Client: The target is a DUF1877 family protein from Actinomycetes: MGVTYDYFRAPDVEAASRALDSPRDSSMADFDAVAAKWVDPAVVLGKLVALIRDEPWNVDLAPLELCGDGAATEERLVCGLGQDLRDTLAGVDDNRTSELARGWAAVEELATVSDPVGDLVVDLIGLARRARAARDHLYVLMSL
The starting design is an 86-residue minibinder: MSKKEAARVARRMIEEFKQHVSEEEVQKVVDAGDKAKLKQMLAMLLFLLGDAPKGYEQAEPDPDLDREMKEFKKAVLRSMVLILKN

Here is the predicted structure of the unmutated complex.
Amino acid sequence: MGVTYDYFRAPDVEAASRALDSPRDSSMADFDAVAAKWVDPAVVLGKLVALIRDEPWNVDLAPLELCGDGAATEERLVCGLGQDLRDTLAGVDDNRTSELARGWAAVEELATVSDPVGDLVVDLIGLARRARAARDHLYVLMSL
Amino acid sequence: MSKKEAARVARRMIEEFKQHVSEEEVQKVVDAGDKAKLKQMLAMLLFLLGDAPKGYEQAEPDPDLDREMKEFKKAVLRSMVLILKN
């Protein structure tokens, strides 16, 4: 059992931190979420953002902010991803998704993953579009 | 990969953590006020937290290794929280 990443939308940090009120297996039950087992929120997700923006990866592309004092346990952590990242994902034209999936699948961190990366690109873009439309923010739940 | 290879990878990851991004190392950088370094340390911690890029999840199950790796990942999370609070 390895580390999991669940990307989700919520109206604010208070709502997002309620993900920790439920057991691990049901943390996302009340959220619009995308499970992204292979995708850490800084390096792998940041490399997708870098491809979208046509620039080299750097640590500032996917900044993380702790969601208040209660956003961590020994085994789980909820962070906000920032509005710029949300808007970057939400703004991707549908005709770019195949190109982006191909480029993202080629990054070193995903080279051995057999799961369909293309579905994940579409799902993350969709989540970001729904977040922008609802004036929600994006968050990640990291679970050990 | 074999159990022996997975254990070797795990030990290397733990040693990288202790040398560069343990709570003690993070606290020194917090005390120094070096925000740019903290960002670099966060990225390394996120790399160490991930399993799939290293391929060791494909190894035969090993309950002792799995337990050791979980405790290591808890230590990684503690360092990340320390950074994110500063």
């Amino acid at each position: 059992m390895g580390v999991t990443y669940d990307y989700f939308r919520a109206p604010d940090v208070e709502a997002a931190s309620r993900a920790l009120d439920s057991p691990r297996d049901s943390s996302m039950a009340d959220f619009d979420a995308v499970a992204a087992k292979w995708v850490d929120p800084a390096v792998v997700l940041g490399k997708l953002v870098a491809l979208i923006r046509d620039e080299p990866w750097n640590v500032d592309l996917a900044p993380l902010e702790l969601c208040g004092d209660g956003a961590a346990t020994e085994e789980r952590l909820v962070c906000g991803l920032g509005q710029d990242l949300r808007d970057t994902l939400a703004g991707v034209d549908d005709n770019r998704t195949s190109e982006l999936a191909r480029g993202w699948a080629a990054v070193e961190e995903l080279a051995t993953v057999s799961d369909p990366v293309g579905d994940l690109v579409v799902d993350l873009i969709g989540l970001a579009r729904r977040a922008r439309a609802a004036r929600d923010h994006l968050y990640v739940l990291m679970s050990l | 990969m074999s159990k022996k290879e997975a254990a070797r990878v795990a030990r290397r990851m733990i040693e990288e953590f202790k040398q560069h991004v343990s709570e003690e190392e993070v606290q020194k950088v917090v005390d120094a006020g070096d925000k740019a370094k903290l960002k670099q340390m966060l990225a390394m911690l996120l790399f160490l937290l991930g399993d799939a890029p290293k391929g060791y999840e494909q190894a035969e199950p090993d309950p002792d290794l799995d337990r050791e790796m979980k405790e290591f990942k808890k230590a990684v999370l503690r360092s990340m929280v320390l950074i994110l609070k500063n």
How does it sit?

Consultant: Every structure and outcome here is computed, with nothing measured. The binder uses its third and fourth helices. On helix 3, L46 rests against target P41, A42 and L64, while K39 and E57 form salt bridges with target D60 and K37. On helix 4, L77, M80 and L84 cover a hydrophobic stretch including target L64, L66, L77, M142 and L144, and K70 and K74 face the acidic target loop at E74 and E75.

Client: The first step is F47T/K85R. Binder F47 has no stable contact, and K85 leans on target L66. Is this an upgrade for binding?

Consultant: Yes, a predicted upgrade, and it becomes the parent sequence. T47 grazes target V43, and R85 stays against target L66. The contacts change too little to explain the gain or credit either mutation.

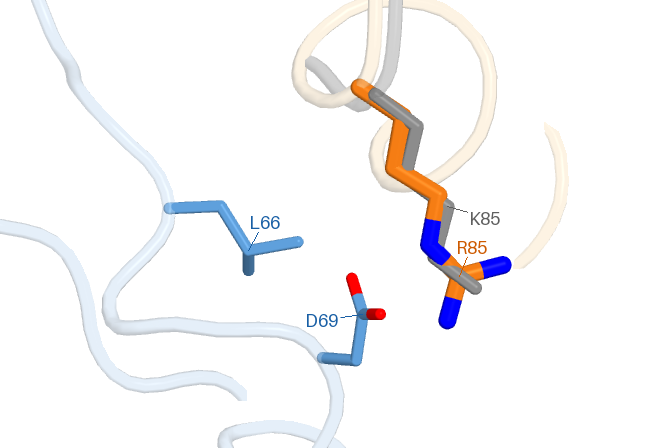
Binder K85R near target L66 and D69, with the old side chain gray, the new one orange and target residues blue. Dashes in these pictures mark polar contacts in a single prediction; some don't hold up in repeat predictions, and the text doesn't count them.

Client: Binder L42 and L84 both touch target L64. Following L42M/L84F, how does binding compare with the parent sequence?

Consultant: It is predicted to be worse, so both leucines stay. F84 reaches target L64, L66 and C79, but M42 loses its contact, and binder L49 parts from target L144. The ring may shift the helices, though either mutation could be responsible.

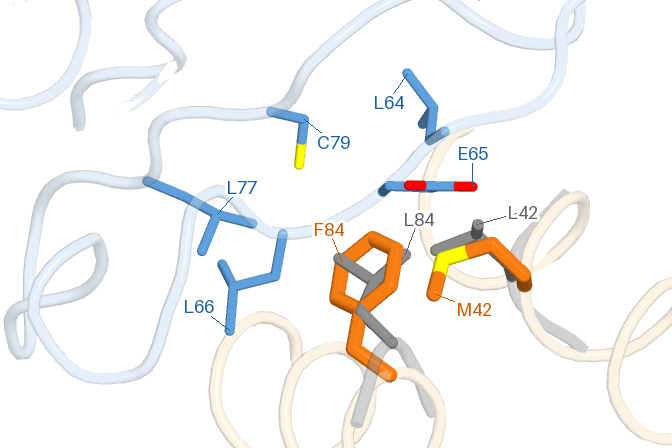
Binder L42M/L84F with target L64, L66 and C79.

Client: Binder M13, on helix 1, has no lasting contact, while L46 meets target D40, P41 and A42. Where does M13R/L46F belong: stronger binder, weaker binder or no change?

Consultant: Stronger, by prediction, and both mutations carry forward. F46 keeps those loop contacts and adds target Y5 and L64, while R13 stays out of the interface. The flat ring probably fills this largely nonpolar site more fully, although its effect is not isolated.

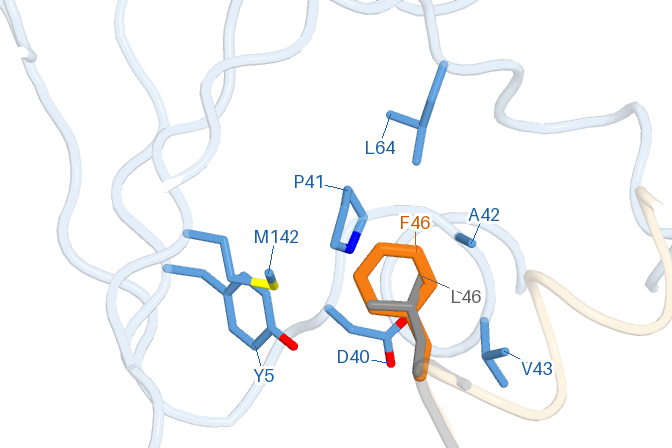
Binder L46F among target Y5, D40, P41, A42 and L64.

Client: K39H/F46W replaces that ring and the lysine that touches target V59 and pairs with target D60. Is it an upgrade?

Consultant: No, a predicted downgrade. W46 keeps the ring's contacts and adds target M142, while H39 makes only a hydrogen bond to target D60. Losing the salt bridge may hurt, or tryptophan may be too bulky.

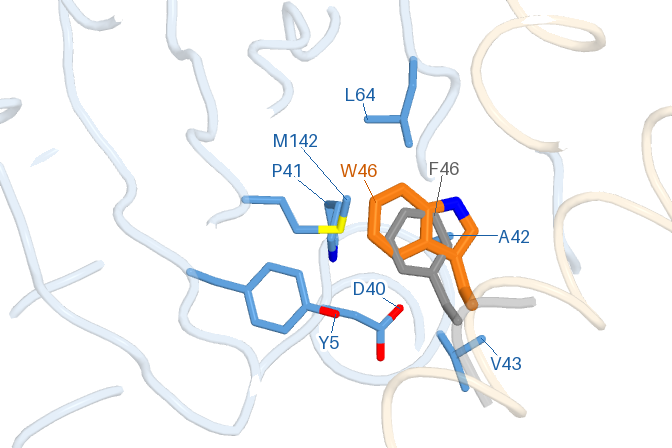
Binder F46W among target Y5, P41, L64 and M142.

Client: K39R/F46R changes the same two residues, one paired with target D60 and one seated by target P41. How does binding compare?

Consultant: It is expected to be far worse. R39 holds no consistent contact, and R46 only brushes target D40 and V43. A charged group probably suits the ring's site poorly, and keeping a positive charge at 39 does not save the salt bridge here.

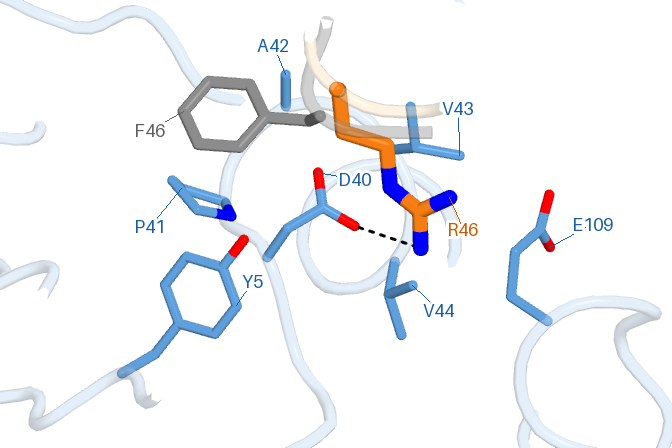
Binder F46R near target D40, P41 and V43.

Client: F46I/L77G alters the ring and binder L77, which lies against target E75, R76, M142 and L144. Stronger, weaker or unchanged?

Consultant: Much weaker in the prediction. I46 retains only target D40, and G77 scarcely reaches target E74 and L144. Both helices lose hydrophobic packing, and glycine may also destabilize helix 4.

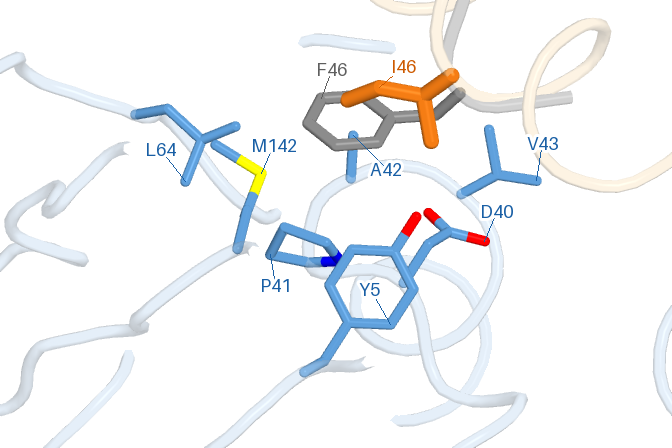
Binder F46I with target Y5, D40, P41 and L64.

Client: K54H/L77V changes that leucine along with binder K54, which touches target W38 and hydrogen bonds to the backbone of target E109. An upgrade?

Consultant: No, it is modelled as a downgrade. H54 keeps target W38 but loses the hydrogen bond. V77 meets target E74, E75, L77 and L144, giving up target R76 and M142. Valine is shorter and less suited to helices than leucine, which may matter, but the two effects are entangled.

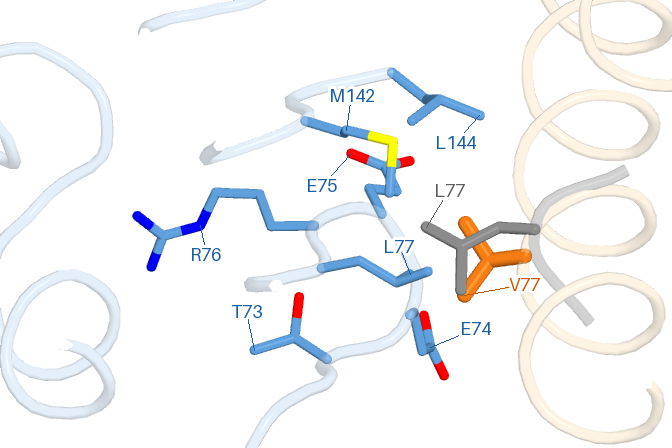
Binder L77V with target E74, E75, R76, L77 and L144.

Client: Binder A43 sits against target W57. How does the design bind following A43L?

Consultant: Worse than the parent sequence, by prediction, even though L43 touches both target W57 and V59. There may be too little room for a side chain as long as leucine. An added contact need not mean a better fit.

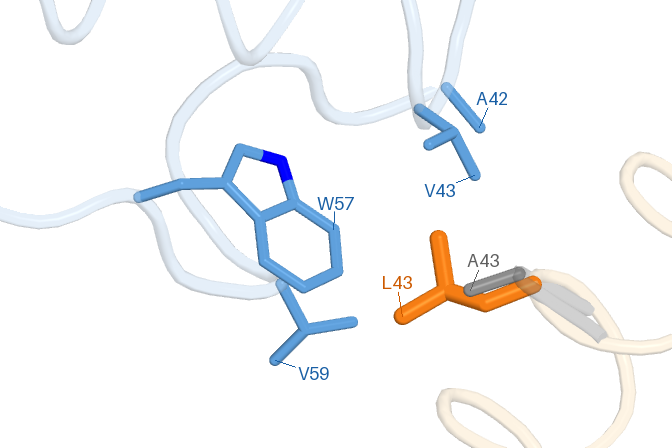
Binder A43L beside target W57 and V59.

Client: Binder R8 has no regular partner on the target, and Q40 just skims target V59. Which bin does R8E/Q40E fall into?

Consultant: No change in predicted binding, so the parent sequence stays. E8 remains out of contact, and E40 still skims target V59. Both new charges probably lie too far out to matter.

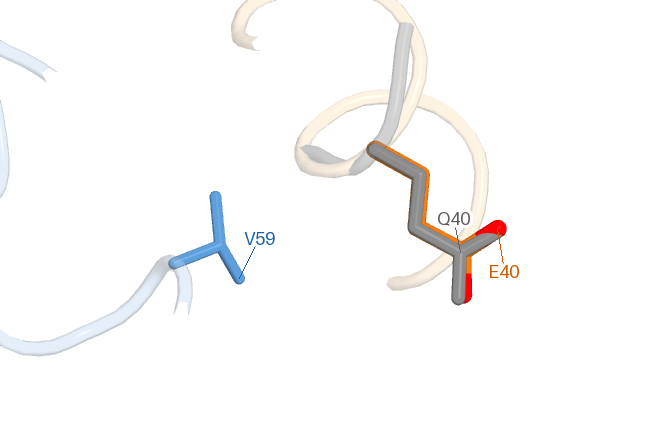
Binder Q40E beside target V59.

Client: K54Y replaces the lysine that meets target W38 and the backbone of target E109. Is that an upgrade?

Consultant: No, a predicted sideways move. Y54 loses both contacts, while binder L84 gains target L77 and R85 hydrogen bonds to the backbone of target D69. Either the lysine contributes little, or those gains offset its loss.

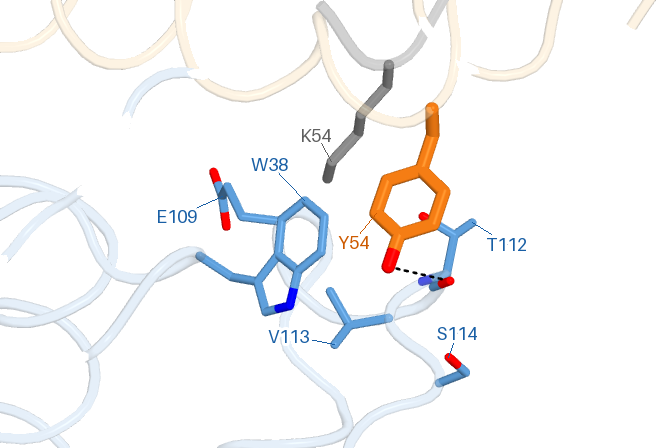
Binder K54Y near target W38 and E109.

Client: Back to binder Q40 and its faint contact with target V59. How does binding compare following Q40L?

Consultant: It is computed to be comparable. L40 also makes only glancing contact with target V59, so it presumably buries little of its hydrophobic surface.

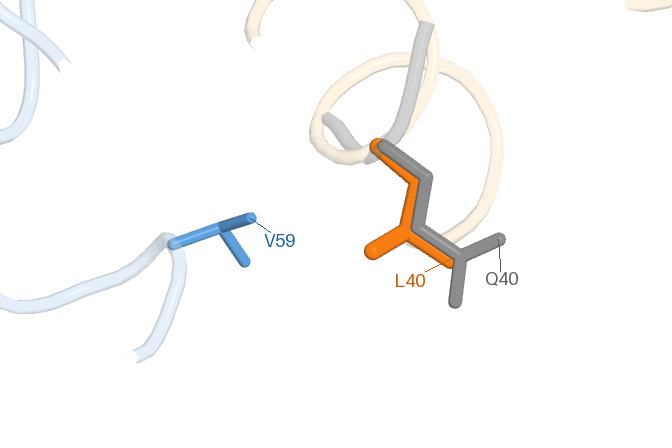
Binder Q40L beside target V59.

Client: And Q40D, at the same spot by target V59: stronger, weaker or no change?

Consultant: No change is predicted, and Q40 stays. The aspartate hardly reaches target V59 either. With amide, acidic and nonpolar side chains faring alike, this position looks peripheral.

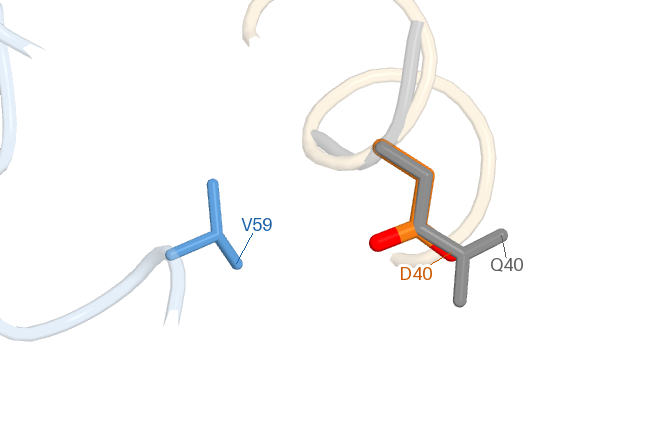
Binder Q40D beside target V59.

Client: Binder M80, on helix 4, rests against target M142. Is M80Y an upgrade?

Consultant: No, a large predicted downgrade. Y80 touches target L77 and M142, but binder L77 loses target M142, and K74 loses its salt bridge to target E75. A rigid ring with a polar hydroxyl probably cannot settle against these strands as flexible methionine does.

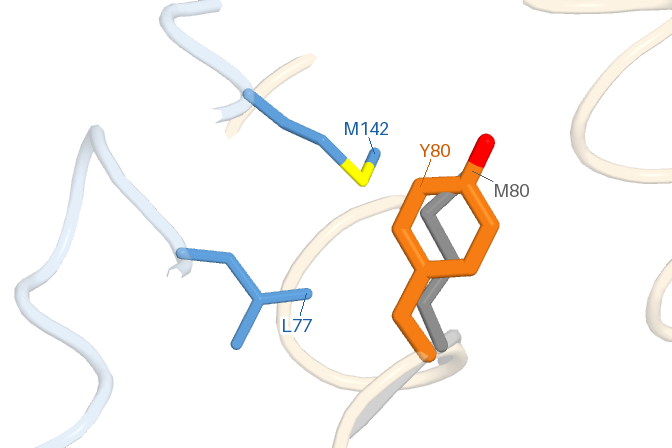
Binder M80Y with target L77 and M142.

Client: Binder P53, in helix 3, makes no persistent contact. How does the design compare following P53T?

Consultant: It is predicted to bind better and becomes the parent sequence. T53 nestles against target V3 and W38. Binder E57 gains a salt bridge to target K37 and F46 reaches target M142, though K74 lets go of target E75. Threonine may help through its own contacts, or by freeing the backbone from proline's constraint.

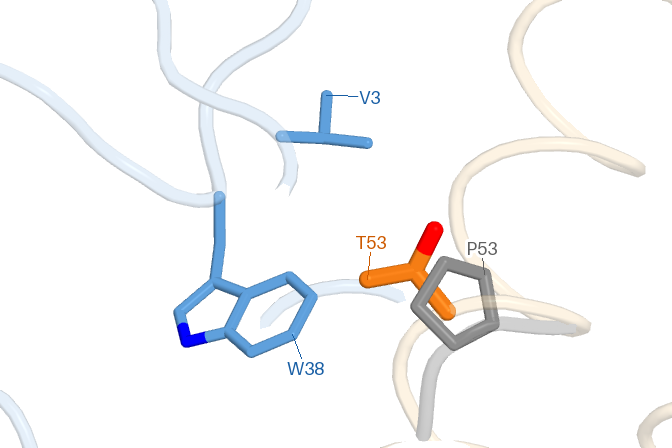
Binder P53T with target V3 and W38.

Client: Binder K39 still meets target V59 and D60, and binder L77 now touches target E74, E75, R76 and L144. Which bin for K39F/L77E?

Consultant: A far weaker binder, as modelled, and in a different pose. F39 lands on the target patch that binder L77 occupies in the parent sequence, while E77 moves to target W57 and V59. The acidic loop plausibly repels glutamate while the nearby nonpolar surface attracts phenylalanine, but neither mutation is seen alone.

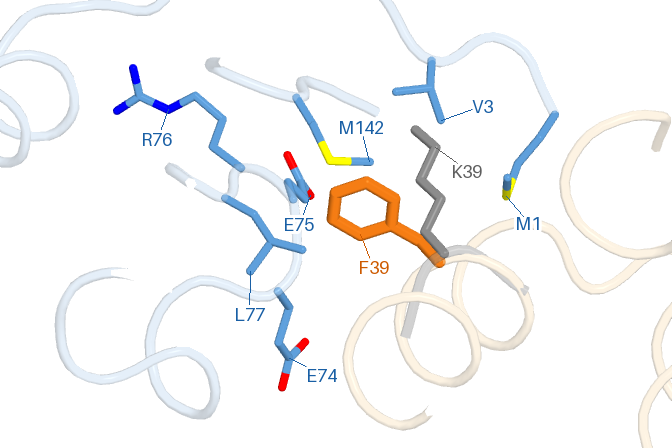
Binder K39F near target V3, E75, L77 and M142, with the old binder laid onto the new pose.

Client: A43V replaces the alanine against target W57. Is it an upgrade?

Consultant: No, the prediction is a sideways move, and alanine stays. The valine touches target V43, W57 and V59, while binder F46 loses target Y5. A compact branched side chain seems to be tolerated without any net benefit.

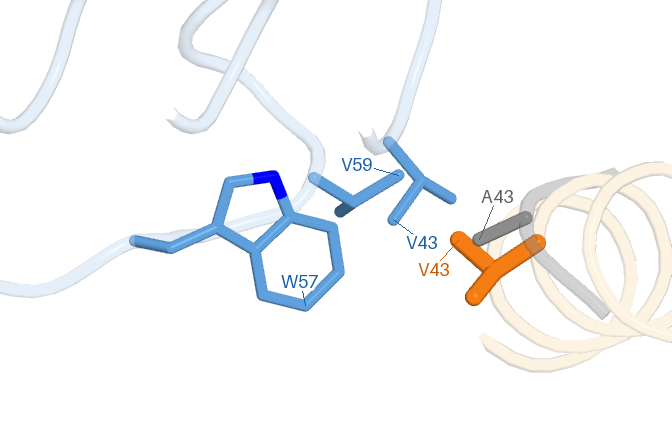
Binder A43V with target V43, W57 and V59.

Client: A43I/L84K changes that alanine by target W57 and the leucine against target L64. How does binding compare?

Consultant: It is predicted to be far worse. I43 contacts target W57 and V59, and K84 lies along target L64 and hydrogen bonds to its backbone. That bond may not repay putting a charge on a hydrophobic patch, and isoleucine may add crowding.

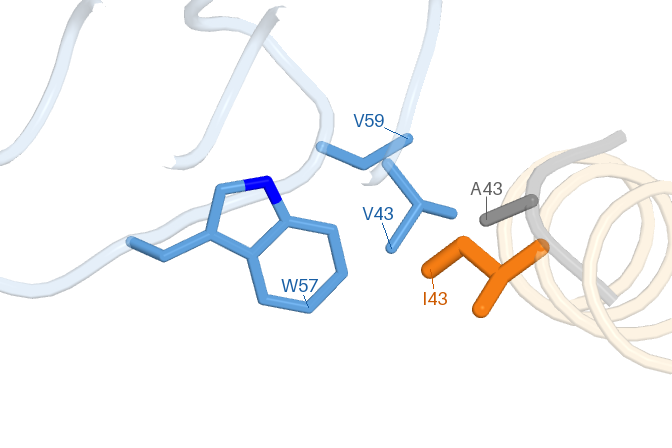
Binder A43I with target V43, W57 and V59.

Client: Which design comes out best overall?

Consultant: The one carrying M13R/L46F/F47T/P53T/K85R, predicted to bind far better than the start, with a confidently modelled interface: MSKKEAARVARRRIEEFKQHVSEEEVQKVVDAGDKAKLKQMLAMLFTLLGDATKGYEQAEPDPDLDREMKEFKKAVLRSMVLILRN

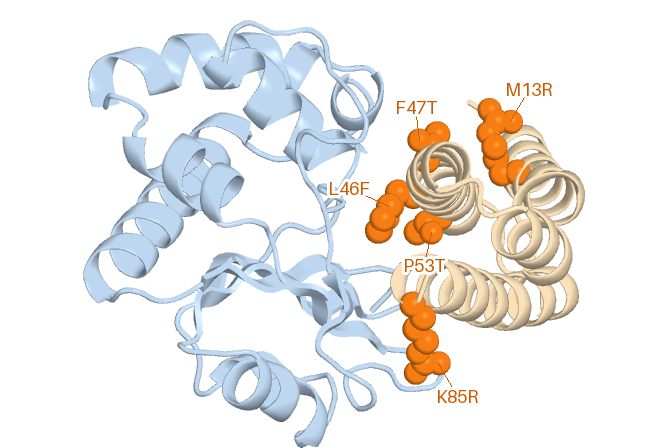
The whole final complex, with the target pale blue, the binder pale orange and side chains that differ from the start as orange spheres.

Client: So what does this target want from a binder?

Consultant: The predictions favor closely fitted hydrophobic side chains flanked by salt bridges. On binder helix 3, that means phenylalanine at 46 against target Y5, P41, A42 and L64, threonine at 53 by target V3 and W38, and alanine or valine at 43. On helix 4, they favor leucines at 77 and 84, and methionine over tyrosine at 80, although M80 has no stable contact in the final complex. Around these, binder K39, E57 and K74 pair with target D60, K37 and E74. Binder position 40 is permissive, and 54 tolerates tyrosine.

Single mutations argue against leucine at 43, proline at 53 and tyrosine at 80. Paired mutations, where blame is less certain, argue against putting a charge at 46, 77 or 84, shrinking 46 or 77, enlarging F46 or L84, and giving up K39.